Designing a minibinder against a Brevundimonas COG3650 family protein

The target is a COG3650 family protein from Brevundimonas, or possibly one domain of it. The site consists mostly of loops and neighbouring strands.

Target sequence: MRLILSAFATLALLSACSAAEDTPPATDVGPAPMMLGELDLNQPFHALGTEPFWGIQVTRENIVYEGVDRAQQRTRNPGVVVQGSTATYTATTDQGNALEITLTATDCSDGMSDRVYPVTARVRLGEETLLGCAASVMAMSEHEGQDAGRIVETKPAQP

Starting binder sequence: QFIELDKLYEARLKGRKYDYYAALYKGKTYAFRLDKKTEEWEYKENGEKDWRLYKGKPKANDFRR

Initially, the binder covers the target's nonpolar Leu48, Pro52, Phe53, Val68 and Met112 and forms salt bridges with its Glu51, Asp69 and Asp114. Every replacement is in the binder, and each mutant is built from and compared with the running best. All structures and binding effects here are computed, and only experiments could confirm them.

Mutant 1. Q: What follows from changing loop arginine 12 to proline? A: Predicted binding is much weaker. The arginine lies against target Phe53, but the mutant cannot be placed reliably, so the cause is uncertain. The starting design remains the running best.

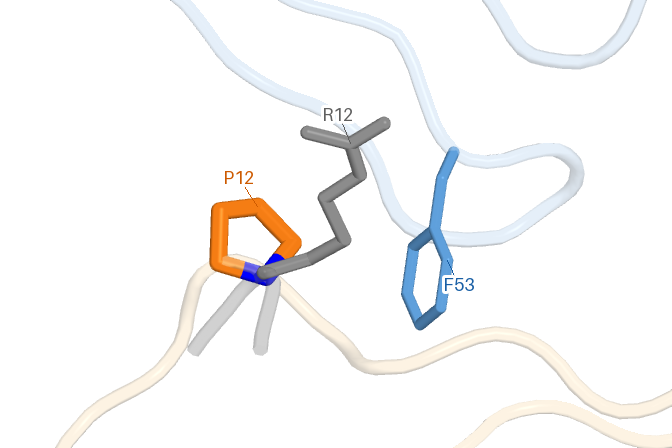
Arginine 12 to proline beside target Phe53, with the old side chain gray, the new one orange and the target blue. In every panel, a dashed line is a polar contact in that particular model; a bond that most other predictions lack is treated as absent in the text.

Mutant 2. Q: What about lysine 7 to arginine with tyrosine 9 to methionine, both in the first strand? A: Predicted binding is stronger, and both carry forward. Position 7 trades a salt bridge with target Asp69 for packing against target Val68 and a hydrogen bond to its backbone. Binder Met9 gives up tyrosine's hydrogen bond to the Asp69 backbone but stretches along target Glu66, Gly67 and Val68, where its flexibility may help. Nearby, binder Ala11 reaches target Phe53, binder Leu13 reaches target Met112, and binder Arg12 leaves Phe53 to pair with Glu66. Neither replacement can be credited alone.

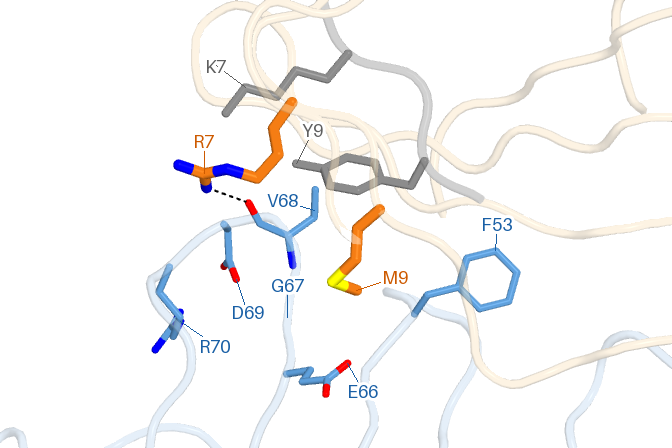
Tyrosine 9 to methionine and lysine 7 to arginine, near target Glu66, Gly67, Val68 and Asp69.

Mutant 3. Q: How does the binder fare with loop lysine 14 to histidine, plus tyrosine 20 to isoleucine and alanine 23 to isoleucine in the second strand? A: Its predicted binding is far weaker. No dependable complex emerges, though removing the ring that rests on target Phe53 and Met112 may contribute.

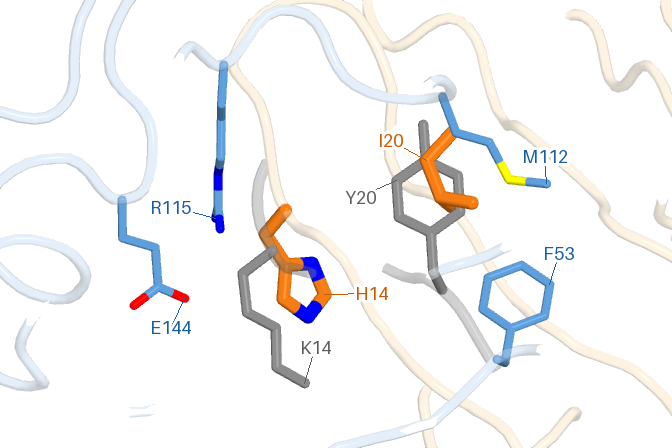
Lysine 14 to histidine and tyrosine 20 to isoleucine, with target Phe53, Met112, Arg115 and Glu144.

Mutant 4. Q: What happens when arginine 12 to proline accompanies leucine 8 to methionine and threonine 29 to isoleucine, in the first and third strands? A: Stronger predicted binding makes this the running best. Binder Pro12 loses the salt bridge to target Glu66 but nestles against target Leu48, Phe53, Trp54 and Gly55, a surface plausibly suited to its nonpolar ring. Binder Ile29 keeps threonine's contact with target Val68 and adds target Pro52 and Asp69. Binder Met8 only grazes Val68, and binder Gly47 loses its backbone hydrogen bond to target Glu51. Given mutant 1, proline's effect seems to depend on the surrounding sequence.

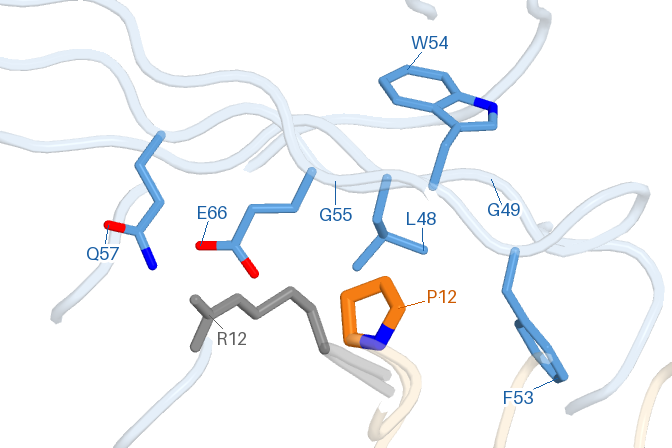
Arginine 12 to proline, with target Leu48, Phe53, Trp54, Gly55 and Glu66.

Mutant 5. Q: What does methionine 9 to serine do in the first strand? A: It makes predicted binding much weaker. The mutant's placement is unclear, but small, polar serine probably cannot span target Glu66 to Val68 as methionine does.

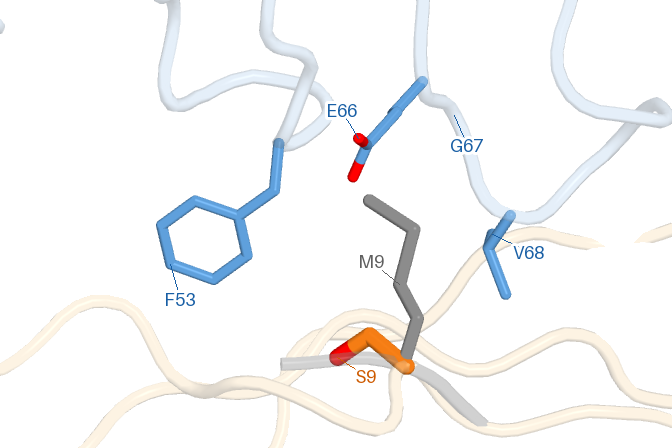
Methionine 9 to serine, overlaid on the earlier complex near target Glu66, Gly67 and Val68.

Mutant 6. Q: And loop glycine 15 to alanine with terminal arginine 65 to phenylalanine? A: Predicted binding is far weaker. The glycine only brushes target Arg115 and Asp147, and the arginine target Glu66. These faint contacts do not explain the result, and the mutant has no trustworthy bound model.

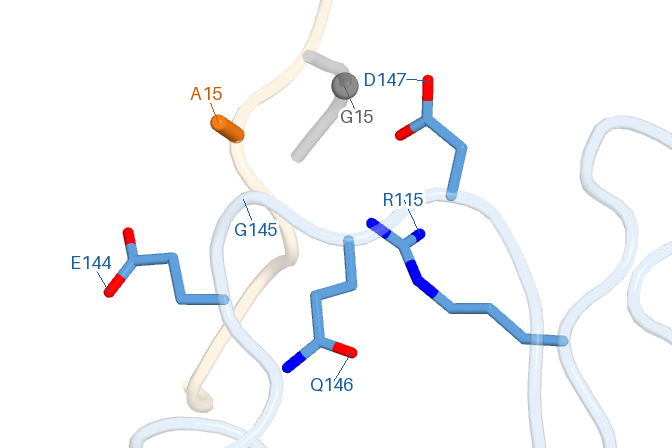
Glycine 15 to alanine, overlaid on the earlier complex near target Arg115 and Asp147.

Mutant 7. Q: What is the effect of tyrosine 20 to phenylalanine in the second strand? A: Predicted binding is weaker. The ring still meets target Phe53 and Met112, but binder Pro12 loses target Trp54 and binder Leu13 loses Phe53. The hydroxyl may help position that binder loop.

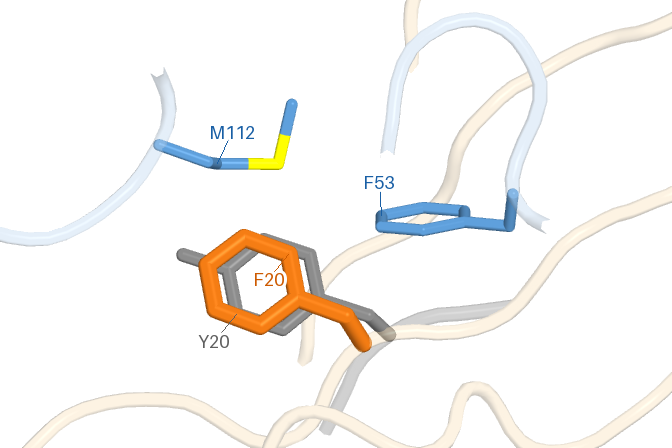
Tyrosine 20 to phenylalanine, beside target Phe53 and Met112.

Mutant 8. Q: How about arginine 7 to phenylalanine in the first strand with lysine 44 to tyrosine in the fourth? A: Together they give much weaker predicted binding. The new arrangement is uncertain, but phenylalanine's side chain cannot hydrogen-bond to the target Val68 backbone, and tyrosine cannot keep the salt bridge to target Glu51. Either loss could matter.

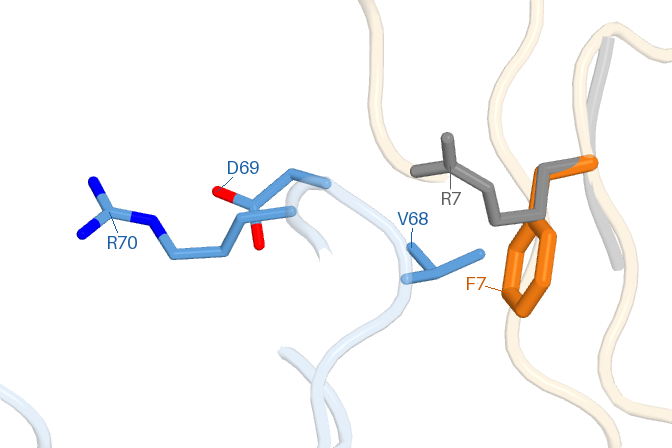
Arginine 7 to phenylalanine, overlaid on the earlier complex near target Val68, Asp69 and Arg70.

Mutant 9. Q: What comes of alanine 23 to valine in the second strand? A: Predicted binding is much weaker. Both side chains merely skim target Val68, yet binder Leu13 loses target Phe53. The branched valine may act indirectly by shifting the binder's fold.

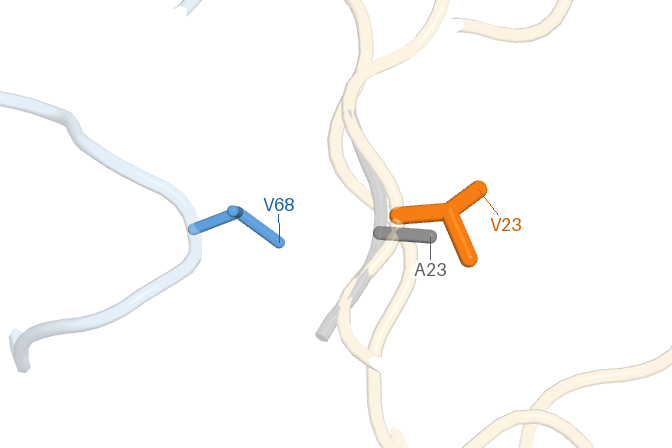
Alanine 23 to valine, beside target Val68.

Mutant 10. Q: How does loop arginine 16 to alanine compare? A: Far weaker binding is predicted. The arginine rests against target Gly145 while its backbone hydrogen-bonds to target Asp147. Alanine could in principle keep that bond, and without a reliable complex the cause stays open.

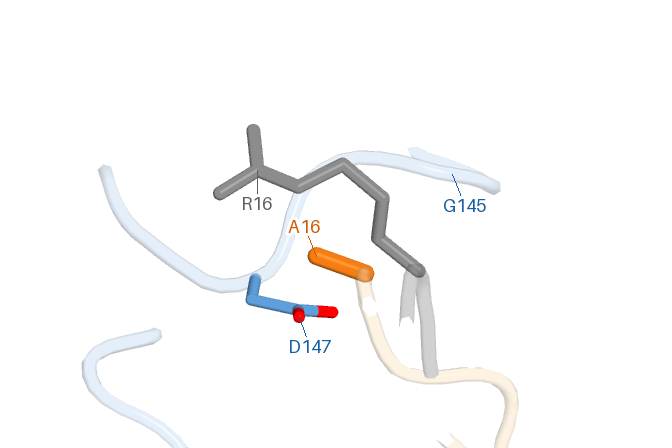
Arginine 16 to alanine, overlaid on the earlier complex near target Gly145 and Asp147.

Mutant 11. Q: What if lysine 14 to histidine joins alanine 23 to valine? A: Predicted binding is much weaker. Histidine keeps the backbone hydrogen bond to target Arg115 but drops the contact with target Glu144, and binder Leu13 again loses target Phe53. Valine alone is costly in mutant 9, so histidine's share is unknown.

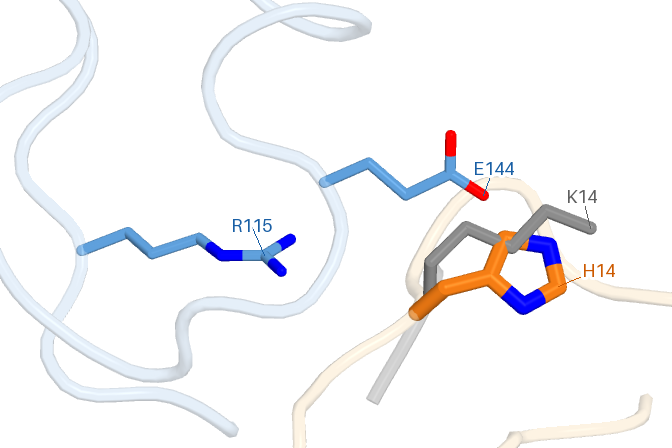
Lysine 14 to histidine, with target Arg115 and Glu144.

Mutant 12. Q: What do leucine 13 to asparagine and lysine 14 to tryptophan do in the loop? A: They leave predicted binding far weaker. Asparagine hydrogen-bonds to target Asp110 and Arg115 instead of covering target Phe53 and Met112. Tryptophan retains the backbone bond to Arg115 but loses target Glu144, and binder Arg64 loses its hydrogen bond to target Gly67. The new polar bonds may not repay the lost nonpolar burial.

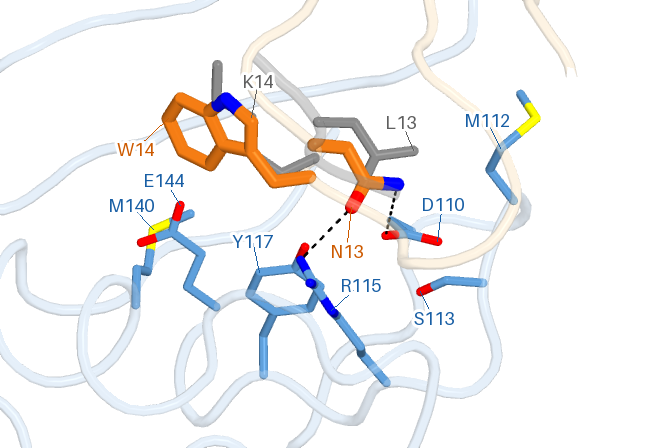
Leucine 13 to asparagine and lysine 14 to tryptophan, near target Asp110, Met112, Arg115 and Glu144.

Mutant 13. Q: Where does methionine 9 to valine lead? A: To much weaker predicted binding, with no convincing placement. Taken with serine, this suggests that following target Glu66 to Val68 takes reach as well as nonpolar character.

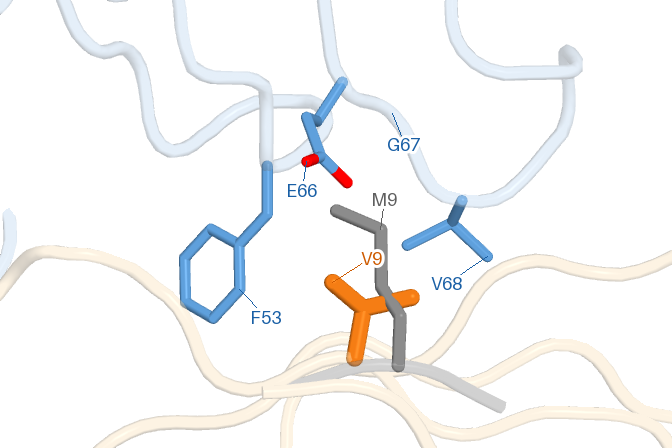
Methionine 9 to valine, with target Glu66, Gly67 and Val68.

Mutant 14. Q: What about leucine 24 to asparagine and isoleucine 29 to glutamine, in the second and third strands? A: Predicted binding is far weaker. Both positions lose target Asp69, although asparagine touches target Val68 and glutamine keeps target Pro52 and Val68. Polar amides probably suit this nonpolar patch poorly.

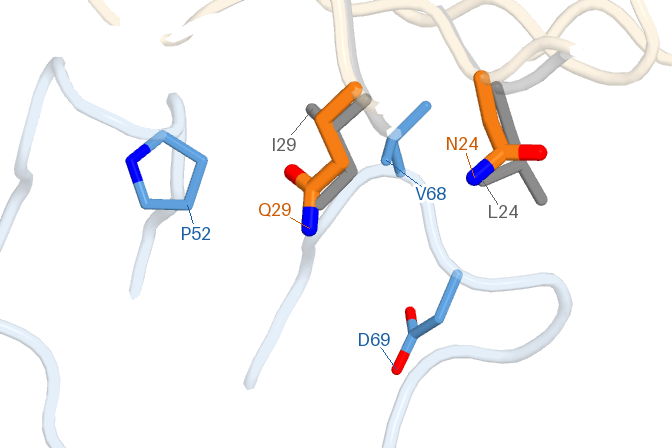
Isoleucine 29 to glutamine and leucine 24 to asparagine, with target Pro52, Val68 and Asp69.

Mutant 15. Q: How do methionine 8 to alanine and proline 12 to alanine fare together? A: Much weaker binding is predicted, and the bound arrangement is unresolved. Losing proline's fit against target Leu48, Phe53, Trp54 and Gly55 seems the likelier cause, since the methionine hardly meets the target, but neither replacement is isolated.

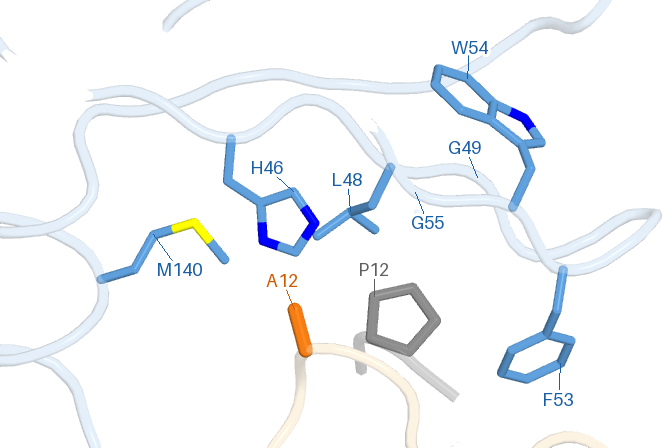
Proline 12 to alanine, near target Leu48, Phe53, Trp54 and Gly55.

Mutant 16. Q: What follows from loop asparagine 46 to threonine? A: Predicted binding is stronger, and threonine enters the running best. Either residue lies against target Glu51 and Pro52, but binder Gly47 now regains its backbone hydrogen bond to Glu51. Threonine's branching may steady the loop in a suitable shape.

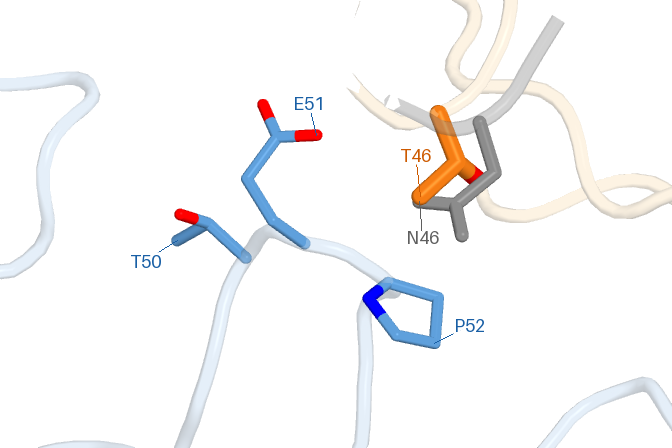
Asparagine 46 to threonine, beside target Thr50, Glu51 and Pro52.

Mutant 17. Q: And loop arginine 16 to tyrosine with alanine 31 to tyrosine in the third strand? A: Predicted binding becomes far weaker. The alanine sits against target Phe53, where a large ring may not fit, though no reliable complex confirms this.

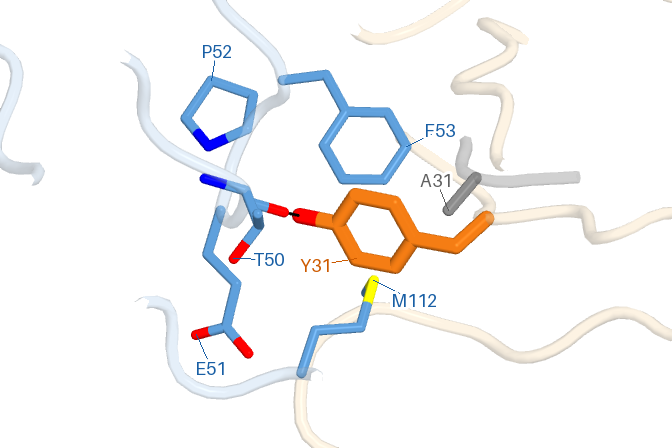
Alanine 31 to tyrosine, near target Pro52, Phe53 and Met112.

Mutant 18. Q: What results from arginine 16 to asparagine, isoleucine 29 to methionine and, in the fifth strand, arginine 64 to asparagine? A: Predicted binding is much weaker. Binder Asn16 adds hydrogen bonds to target Gly145, and binder Met29 keeps isoleucine's partners. However, position 64 loses its hydrogen bonds to the backbone of target Gly67 and Arg70, binder Pro12 loses target Trp54 and Gly55, and binder Leu24 loses target Val68. These losses apparently outweigh the gains.

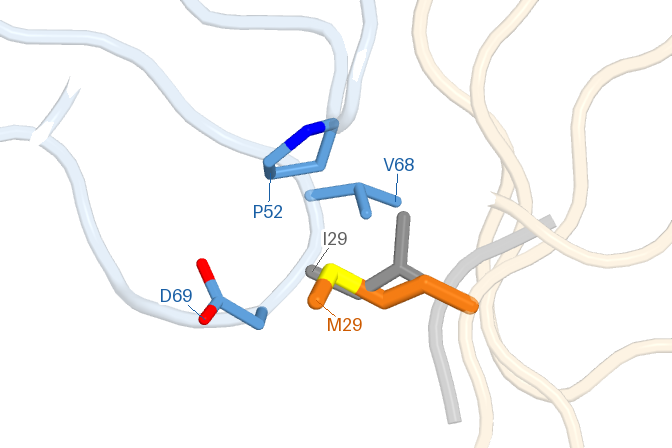
Isoleucine 29 to methionine, with target Pro52, Val68 and Asp69.

Mutant 19. Q: What do alanine 22 to methionine and leucine 24 to lysine do in the second strand? A: They make predicted binding far weaker. The mutant's position is uncertain, but methionine may crowd target Phe53 and Val68, while lysine brings charge near Val68 that neighbouring Asp69 may not offset.

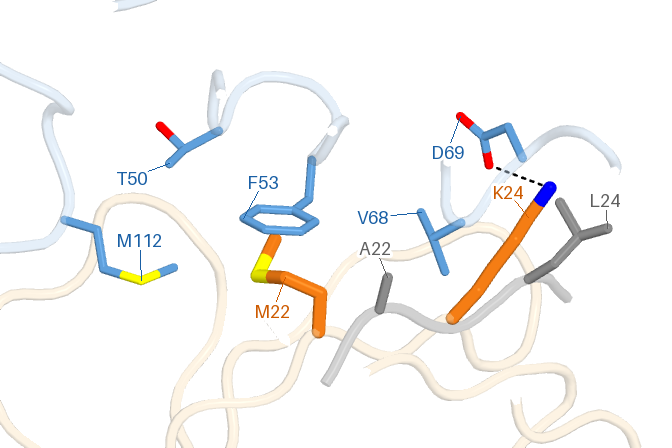
Alanine 22 to methionine and leucine 24 to lysine, near target Phe53, Val68 and Asp69.

The overall best is mutant 16, whose predicted binding is much stronger than the starting design's and whose interface is modelled with confidence. It carries Arg7, Met8, Met9, Pro12, Ile29 and Thr46.

Final binder sequence: QFIELDRMMEAPLKGRKYDYYAALYKGKIYAFRLDKKTEEWEYKETGEKDWRLYKGKPKANDFRR

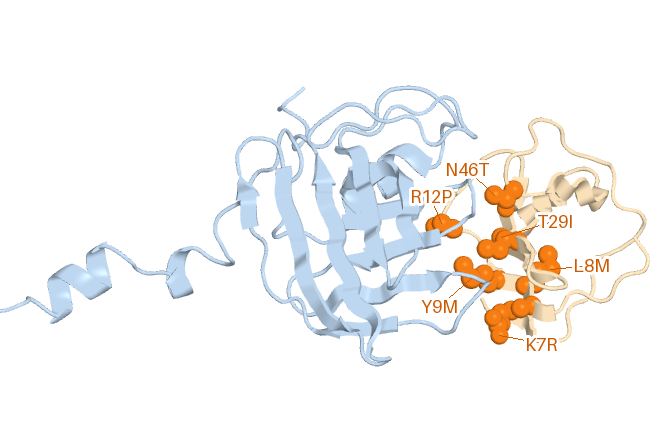
The final complex, with the target pale blue, the binder pale orange and side chains that differ from the start as orange spheres.

The predictions favor close nonpolar cover around target Phe53, Val68 and Met112. In the binder, that means long, flexible Met9, compact Pro12 alongside its accompanying replacements, aliphatic Leu13, Leu24 and Ile29, Tyr20 with its hydroxyl, and probably small alanines at 11, 22 and 31.

Around this core, they favor binder Arg7 and Arg64 hydrogen-bonding to the target backbone, and binder Lys44, Thr46 and Gly47 engaging target Glu51. The binder's Lys14 and Arg16 offer their backbones to target Arg115 and Asp147. Single replacements argue against short side chains at binder positions 9 and 16 and valine at 23. Combined replacements suggest, less firmly, avoiding polar residues at 13, 24 and 29 and bulk at 22 and 31.